# Tuning a minibinder against a NUDIX protein

The starting design was an 87-residue minibinder that set its second and third helices, and the loop between them, against a NUDIX domain-containing protein from Micromonosporaceae.

Target sequence: MSGRADFRIAGVILVDVAGRLLLQLRDGNTRVDPHRWCLPGGHVEDGEDFLAAAHRELFEETGLEVEALDLFTRELLPSARFPGAVGEFAIFYAATGATDDDVVCGEGAAMRFVDPGTVAGLEFGAAYAVIVPRFLASKEYEALLSA

Starting binder: GLSEEEREIIRRIRELIRRMREALEANPDSPRLRRLADAYIDFLENALAQFESGGSDRKLETILELADALAADILREMEEVREEARR

The two are predicted to dock like this:
Amino acid sequence: MSGRADFRIAGVILVDVAGRLLLQLRDGNTRVDPHRWCLPGGHVEDGEDFLAAAHRELFEETGLEVEALDLFTRELLPSARFPGAVGEFAIFYAATGATDDDVVCGEGAAMRFVDPGTVAGLEFGAAYAVIVPRFLASKEYEALLSA
Amino acid sequence: GLSEEEREIIRRIRELIRRMREALEANPDSPRLRRLADAYIDFLENALAQFESGGSDRKLETILELADALAADILREMEEVREEARR
Repeated sequence: MSGRADFRIAGVILVDVAGRLLLQLRDGNTRVDPHRWCLPGGHVEDGEDFLAAAHRELFEETGLEVEALDLFTRELLPSARFPGAVGEFAIFYAATGATDDDVVCGEGAAMRFVDPGTVAGLEFGAAYAVIVPRFLASKEYEALLSA
Repeated sequence: GLSEEEREIIRRIRELIRRMREALEANPDSPRLRRLADAYIDFLENALAQFESGGSDRKLETILELADALAADILREMEEVREEARR
């Protein structure tokens, strides 16, 4: 790979005191059915690094702020939407004391803390489908539960 | 009622889960392999349980694809464990 990506995405995994993950239903503009789940996050803007984008997107989409975000993984992945395009994904994580009542859900999007057992039944966007169970199996997640 | 096709997909997912258990049993001294296998098996079993109860958004084909990817992670970890043992 040339080390160049066609787009850059920052995502955030927030973990609450019960070990639940904050998840977003991506297709918030449709009123028919919820389709695909994802993490809070979005494109990195010009002049912004991944960490700054992660904090900005988290606040814009959820109303939540955290003191620090740590990197879980950074990968170059093919775009499922635009064949031939390659995206760079950086996924951060943090613990939070927030609850569902603290979340400000944007228009048409569902956003809530979901138990890991229930997460297993959710249909995710392709990039997130494997990242989520890998995070749940990670030492990073285990360390958050131990704290 | 599950269709014949659905039963076959579930059988394949359970075969992949069985292979993850076998990998763990074959490599009892690897804490990392244990963490991966235990978590992956639990995740996939919960996915199947939610499908069977009617509470899942996931399709069986998507669960099978995920099981394949997670099993590949286990195989890769087994290879690392074997290489570390030879050092």

On binder helix 2, F43 rested among target V119, A120, P133 and L136. The binder's loop hydrogen-bonded to the target backbone around G121. Helix 3 covered target V130, and its D73 formed a salt bridge with target R134. All structures and effects here came from computer predictions of the interface, not from measurements.

## The loop and its flanking helices

The first mutant, S56->H with A69->Q, was predicted to bind far more weakly than the start. Binder S56 had hydrogen-bonded to the backbone of target G121, and A69 had touched target V130. Polar glutamine may have suited that valine poorly, but the mutant could not be placed reliably enough to tell.

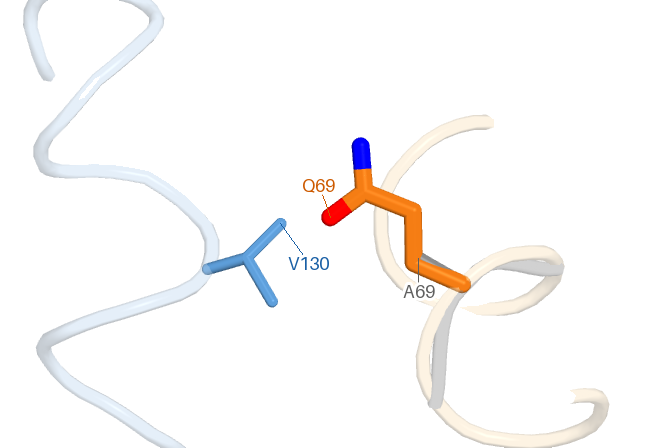
A69->Q overlaid on the earlier pose near target V130, with the old side chain gray, the new one orange and the target blue. Throughout, dashed lines are the polar contacts of just the one model drawn; the description keeps to bonds found in a majority of the models.

Pairing Q50->R with R58->Y also gave a large predicted loss. Binder Q50 had hydrogen-bonded to the target backbone at G117, and R58 at A120, G121 and L122. Changing both anchors together may have been too disruptive, though no dependable structure emerged.

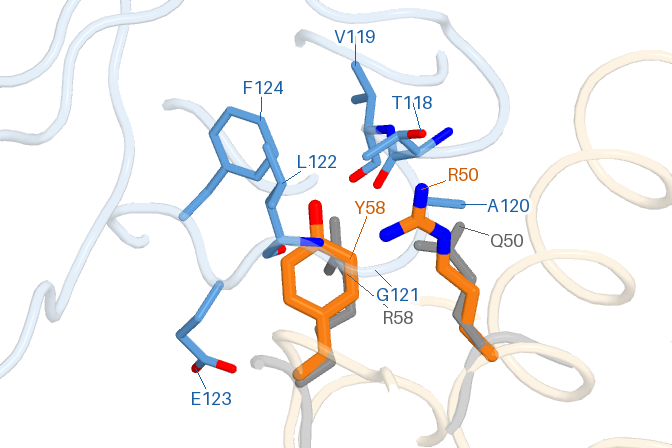
R58->Y and Q50->R overlaid on the earlier pose, beside target T118 through F124.

Q50->R with L66->I was predicted to improve binding. The binder shifted, and the longer R50 hydrogen-bonded to the backbone of target G121 and L122 while lying against E123. Binder I66 touched target A129 as well as V130, a plausible match between nonpolar surfaces. Either mutation could have helped, and both were carried forward in the current lead.

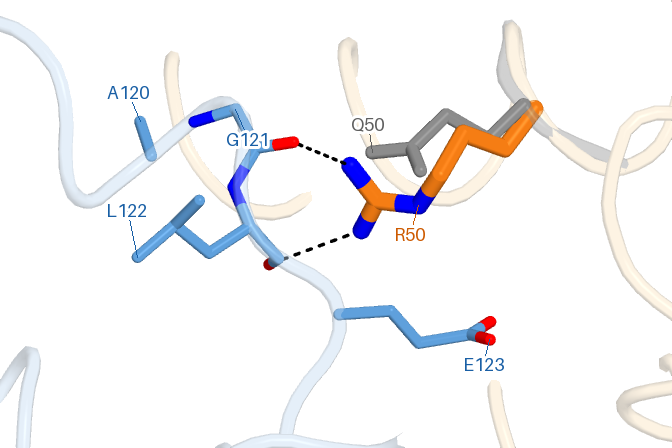
Q50->R near target G121, L122 and E123, with the old binder overlaid on the new pose.

L36->E and A39->E together were predicted to destabilize the complex severely. In the current lead, binder L36 leaned on target A137, and A39 grazed target P133 and A137. The mutant's position was uncertain, but burying carboxylates against this nonpolar patch would probably be costly.

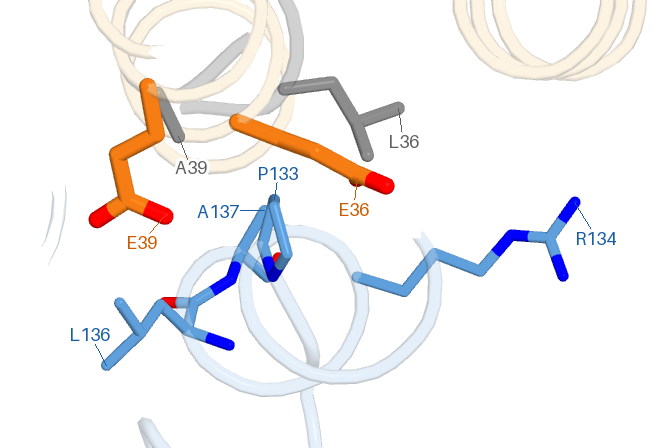
A39->E and L36->E overlaid on the earlier pose, facing target P133, R134, L136 and A137.

A large predicted loss followed S56->Q with R58->M. Since the shift, binder S56 had hydrogen-bonded to target E123, while R58 had a salt bridge to target D33 and a hydrogen bond to the F124 backbone. Methionine could replace neither of arginine's polar links, perhaps one reason no clear binding mode appeared.

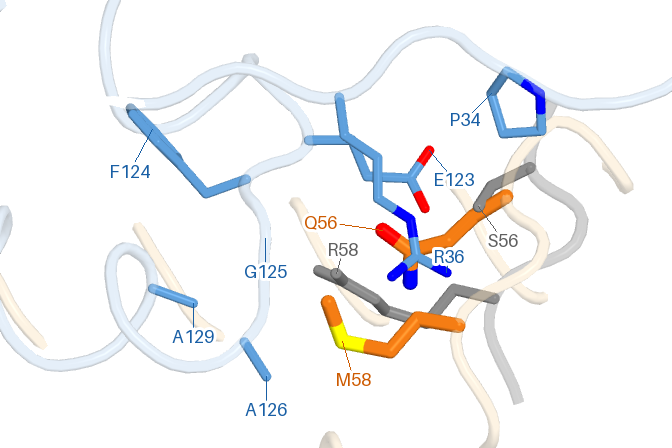
R58->M and S56->Q near target R36, E123 and F124.

The mutant carrying R32->Q and D57->Q was predicted to bind much more weakly. It removed a positive charge near target K139, but also the charge that binder D57 used to pair with target R36. That sacrifice may have outweighed any relief, although there was no trustworthy pose to confirm it.

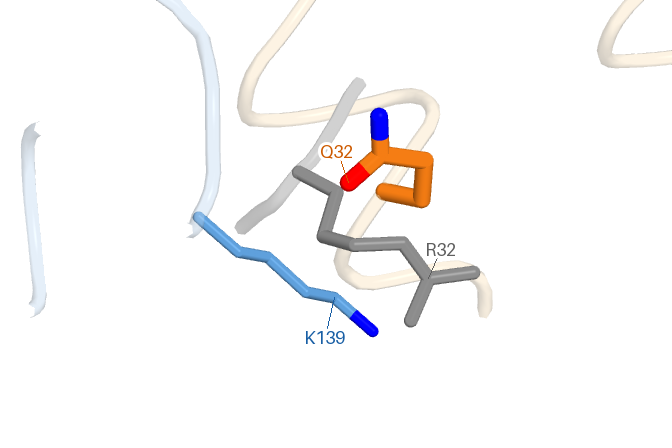
R32->Q beside target K139.

## The nonpolar center and its borders

F43->N with R50->Q was predicted to impair binding sharply. Binder F43 had nestled among target V119, A120, F124, A129 and P133, whereas the small, polar asparagine only brushed A120 and P133. Binder Q50 lost arginine's backbone hydrogen bonds, so the center and its polar border were stripped together.

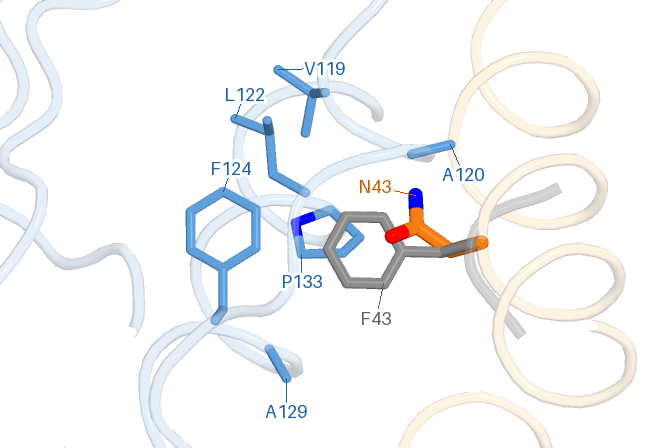
F43->N among target V119, A120, F124, A129 and P133.

Introducing D42->F and I66->W brought a steep predicted loss. Binder D42 had lain against target A120, and I66 against target A129 and V130. These close contacts may have left little room for aromatic rings, but the modelling gave no convincing placement.

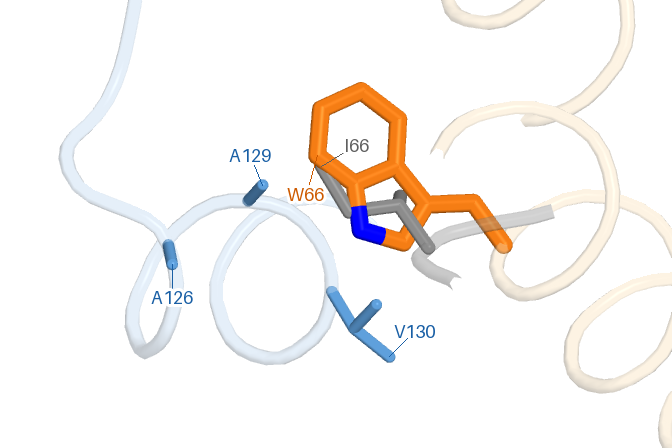
I66->W beside target A126, A129 and V130.

R58->I with D73->E was predicted to destabilize the complex greatly. Isoleucine could not reproduce arginine's polar bonds to target D33 and F124, while glutamate kept the charge facing target R134 but lengthened its reach. With the pose unresolved, their effects could not be separated.

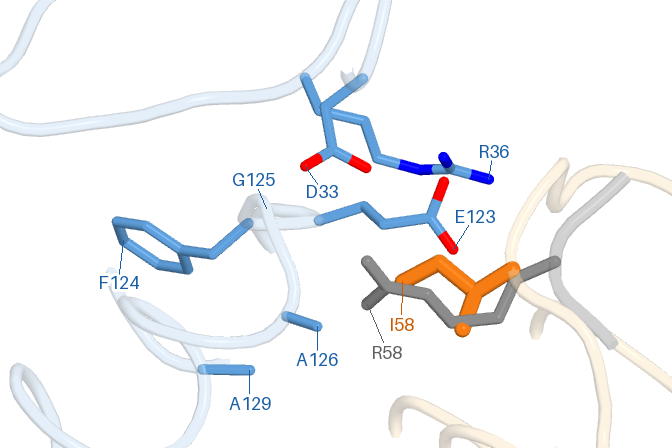
R58->I overlaid on the earlier pose, near target D33, R36, E123 and F124.

With D38->T and A69->I, the design was predicted to bind more tightly, and it became the current lead. Binder I69 kept the contact with target V130 and reached P78, suggesting a benefit from more nonpolar surface. Binder position 38 had no lasting target contact before or after, though an indirect contribution remained possible. Elsewhere, binder E65 met target P78, and N46 hydrogen-bonded to the backbone of target A120.

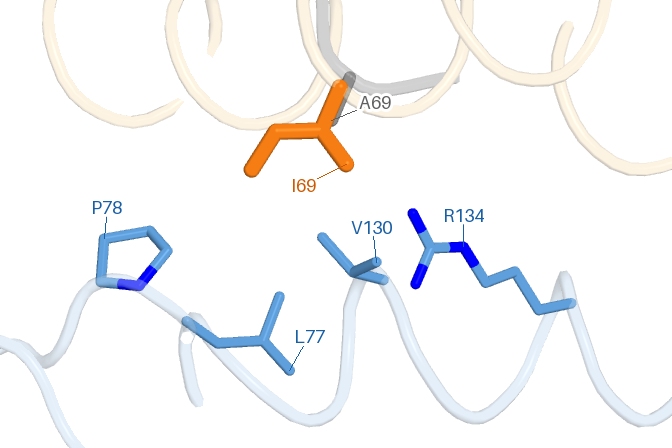
A69->I among target L77, P78, V130 and R134.

R32->Q with T62->E left predicted binding about the same and was not kept. Binder Q32 gained a hydrogen bond to the backbone of target A137. Binder E62 paired with target R36 but sat near the negative D33, which lost its salt bridge to binder R58. The gains and costs may have cancelled.

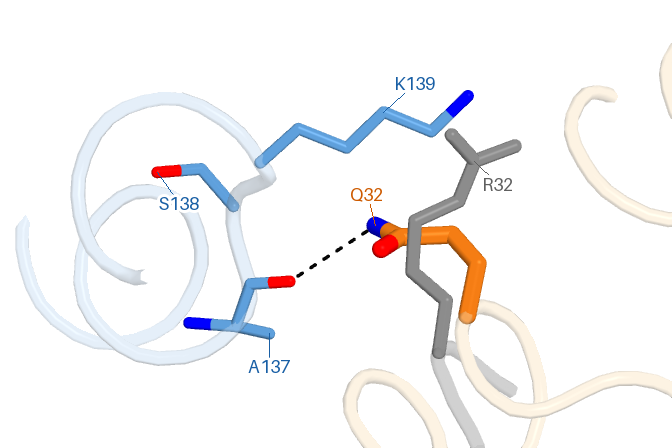
R32->Q near target A137, S138 and K139.

## Helix 3 and its neighbors

For L70->W with D73->Q, the predicted loss was large. The binder adopted a different pose, with position 70 leaving target V130 for L76, P78 and V86. Neutral Q73 lost the salt bridge to target R134. Extra bulk and the missing charge may both have unseated the helix.

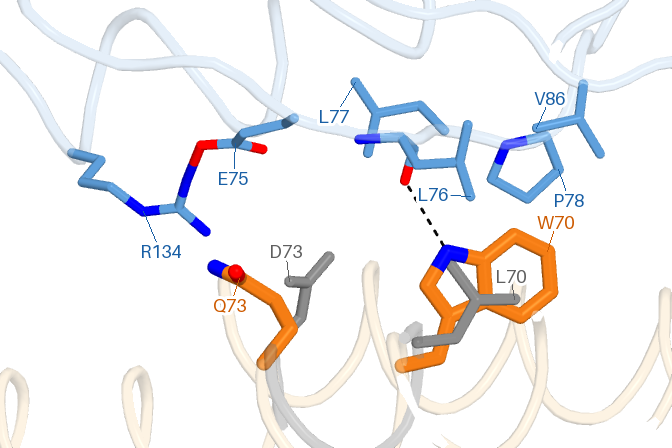
L70->W and D73->Q near target L76, P78, V86 and R134, with the old binder overlaid on the new pose.

S56->E with D73->I was predicted to impair binding severely. Binder position 56 lost its hydrogen bond to target E123, where another glutamate would probably be repelled. Binder I73 touched target R134 but could not pair with its charge. The pose shifted, and binder F43 came away from target V119 and A120.

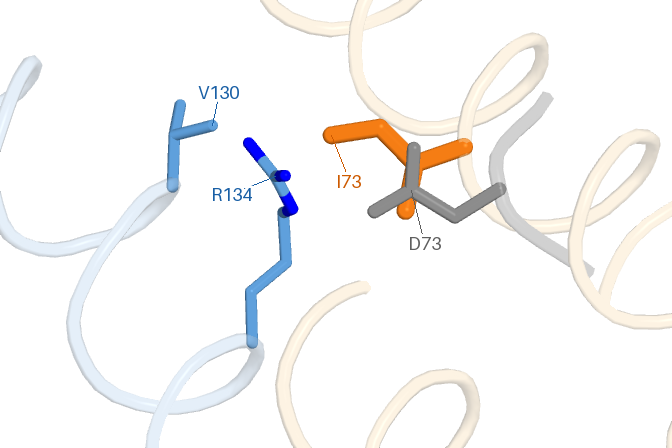
D73->I beside target V130 and R134.

The combination of F43->Y and E65->L was predicted to bind more weakly. Binder Y43 hydrogen-bonded to the backbone of target F124 and touched A129, but gave up phenylalanine's fit against V119, A120 and P133. Binder L65 kept target P78 and added A80, while I66 lost target V130. The new contacts apparently did not repay the lost ones.

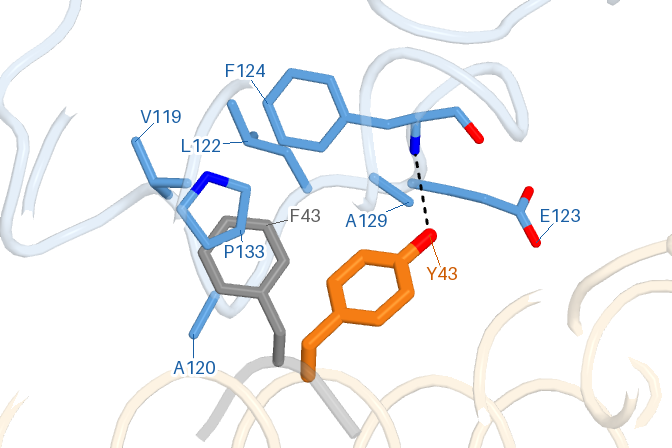
F43->Y among target V119, A120, F124, A129 and P133.

L70->K with D73->T produced a heavy predicted loss, with no reliable docking. Lysine put a charge where leucine had met target V130, and threonine removed the partner of target R134. This likely made helix 3 a poorer match for both the valine and the arginine.

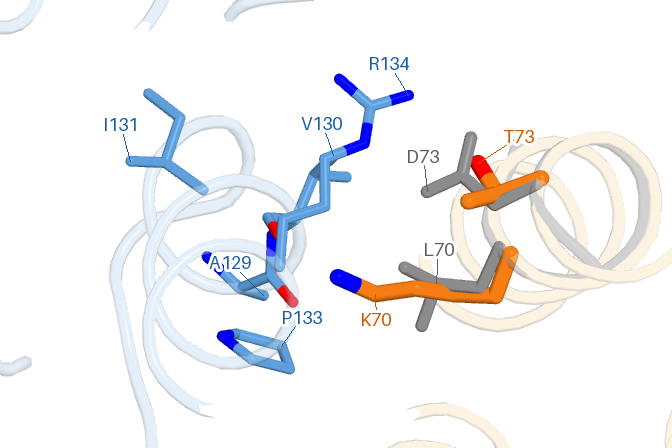
L70->K and D73->T overlaid on the earlier pose, near target V130, P133 and R134.

## Around the loop and helix 2

R58->Y with I66->V was predicted to destabilize the complex substantially. Binder Y58 hydrogen-bonded to target D33 and the A126 backbone, but the shorter V66 only skimmed target A126 and V130. The pose shifted and binder F43 lost target V119 and A120, suggesting that the damage reached the center.

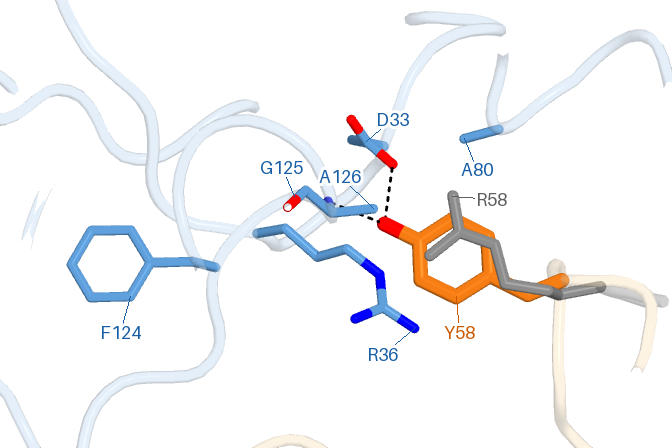
R58->Y near target D33, R36, A80 and A126, with the old binder overlaid on the new pose.

A39->V with R58->Y gave a predicted gain and became the current lead. Where alanine had hardly reached target P133, binder V39 contacted P133, L136 and A137. Binder Y58 lay against target R36 and E123 and hydrogen-bonded to the F124 and A126 backbones. Binder F43 added target V132 and L136, although helix 3 let go of target P78. Since the same tyrosine had appeared in losing mutants, its value probably depended on the surrounding residues.

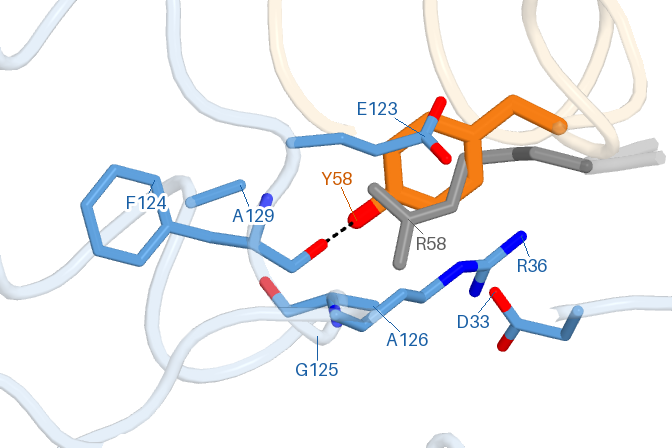
R58->Y near target R36, E123, F124 and A126.

R50->Y with Y58->F was predicted to impair binding. Binder Y50 still touched target E123 but lost the salt bridge. Binder F58 stayed against target R36 but, lacking a hydroxyl, made neither backbone hydrogen bond. Aromatic contact alone seemed a poor substitute for these polar links.

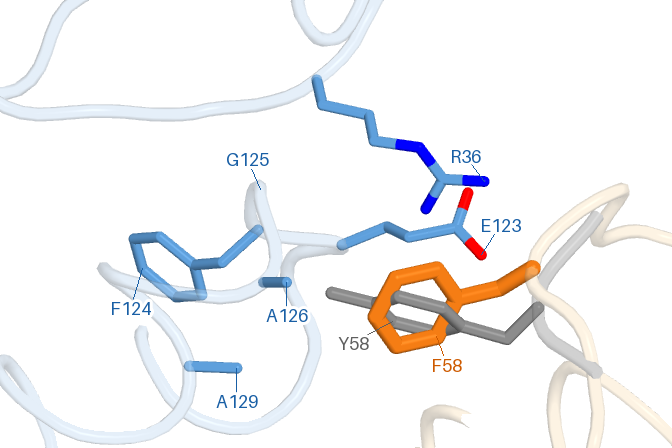
Y58->F beside target R36, E123, F124 and A126.

Y40->F with T62->E made no appreciable difference to predicted binding, and the current lead stayed. Binder F40 touched target P133 and R134 just as tyrosine had, suggesting that the ring mattered more than the hydroxyl. Binder E62 gained a salt bridge to target R36, while Y58 lost its hydrogen bond to target A126.

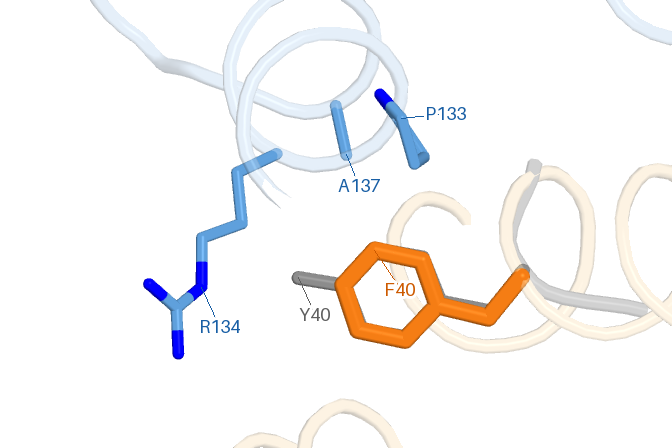
Y40->F near target P133, R134 and A137.

## The whole interface

The best design carried D38->T, A39->V, Q50->R, R58->Y, L66->I and A69->I, and was predicted to bind far more tightly than the start, with a confidently modelled interface.

Final binder: GLSEEEREIIRRIRELIRRMREALEANPDSPRLRRLATVYIDFLENALARFESGGSDYKLETILEIADILAADILREMEEVREEARR

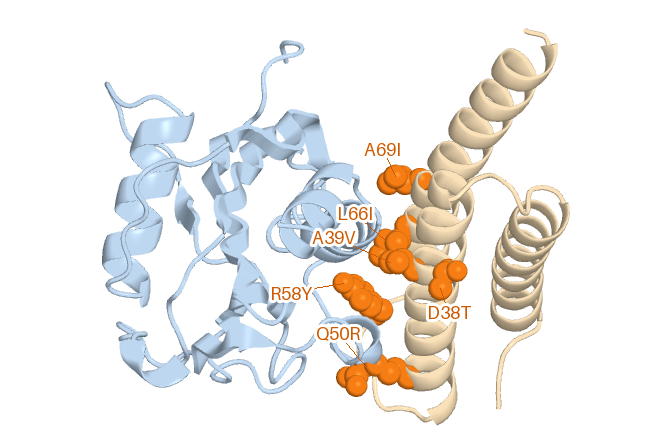
The final complex, with the target pale blue, the binder pale orange and side chains that differ from the start as orange spheres.

The predictions favored a nonpolar center built around phenylalanine at binder position 43, against target V119, A120, F124, V132, P133 and L136. Around it, they favored medium-sized hydrophobic side chains: binder V39 and L36 near target A137, I66 and I69 over target V130, and L70 by target P133. Either tyrosine or phenylalanine served at binder position 40.

At the borders, they favored specific polar partners: binder R50 and S56 for target E123, D73 for target R134, and Y58, when accompanied by V39, for the target backbone at F124 and A126.

They argued against acids at binder positions 36 and 39, polar groups at 43, tryptophan at 66 or 70, and replacing S56 or D73. Because mutations always came in pairs, these single-position preferences remained inferences. The recurring pattern was that new contacts at the edge did not rescue predicted binding once the nonpolar center had loosened.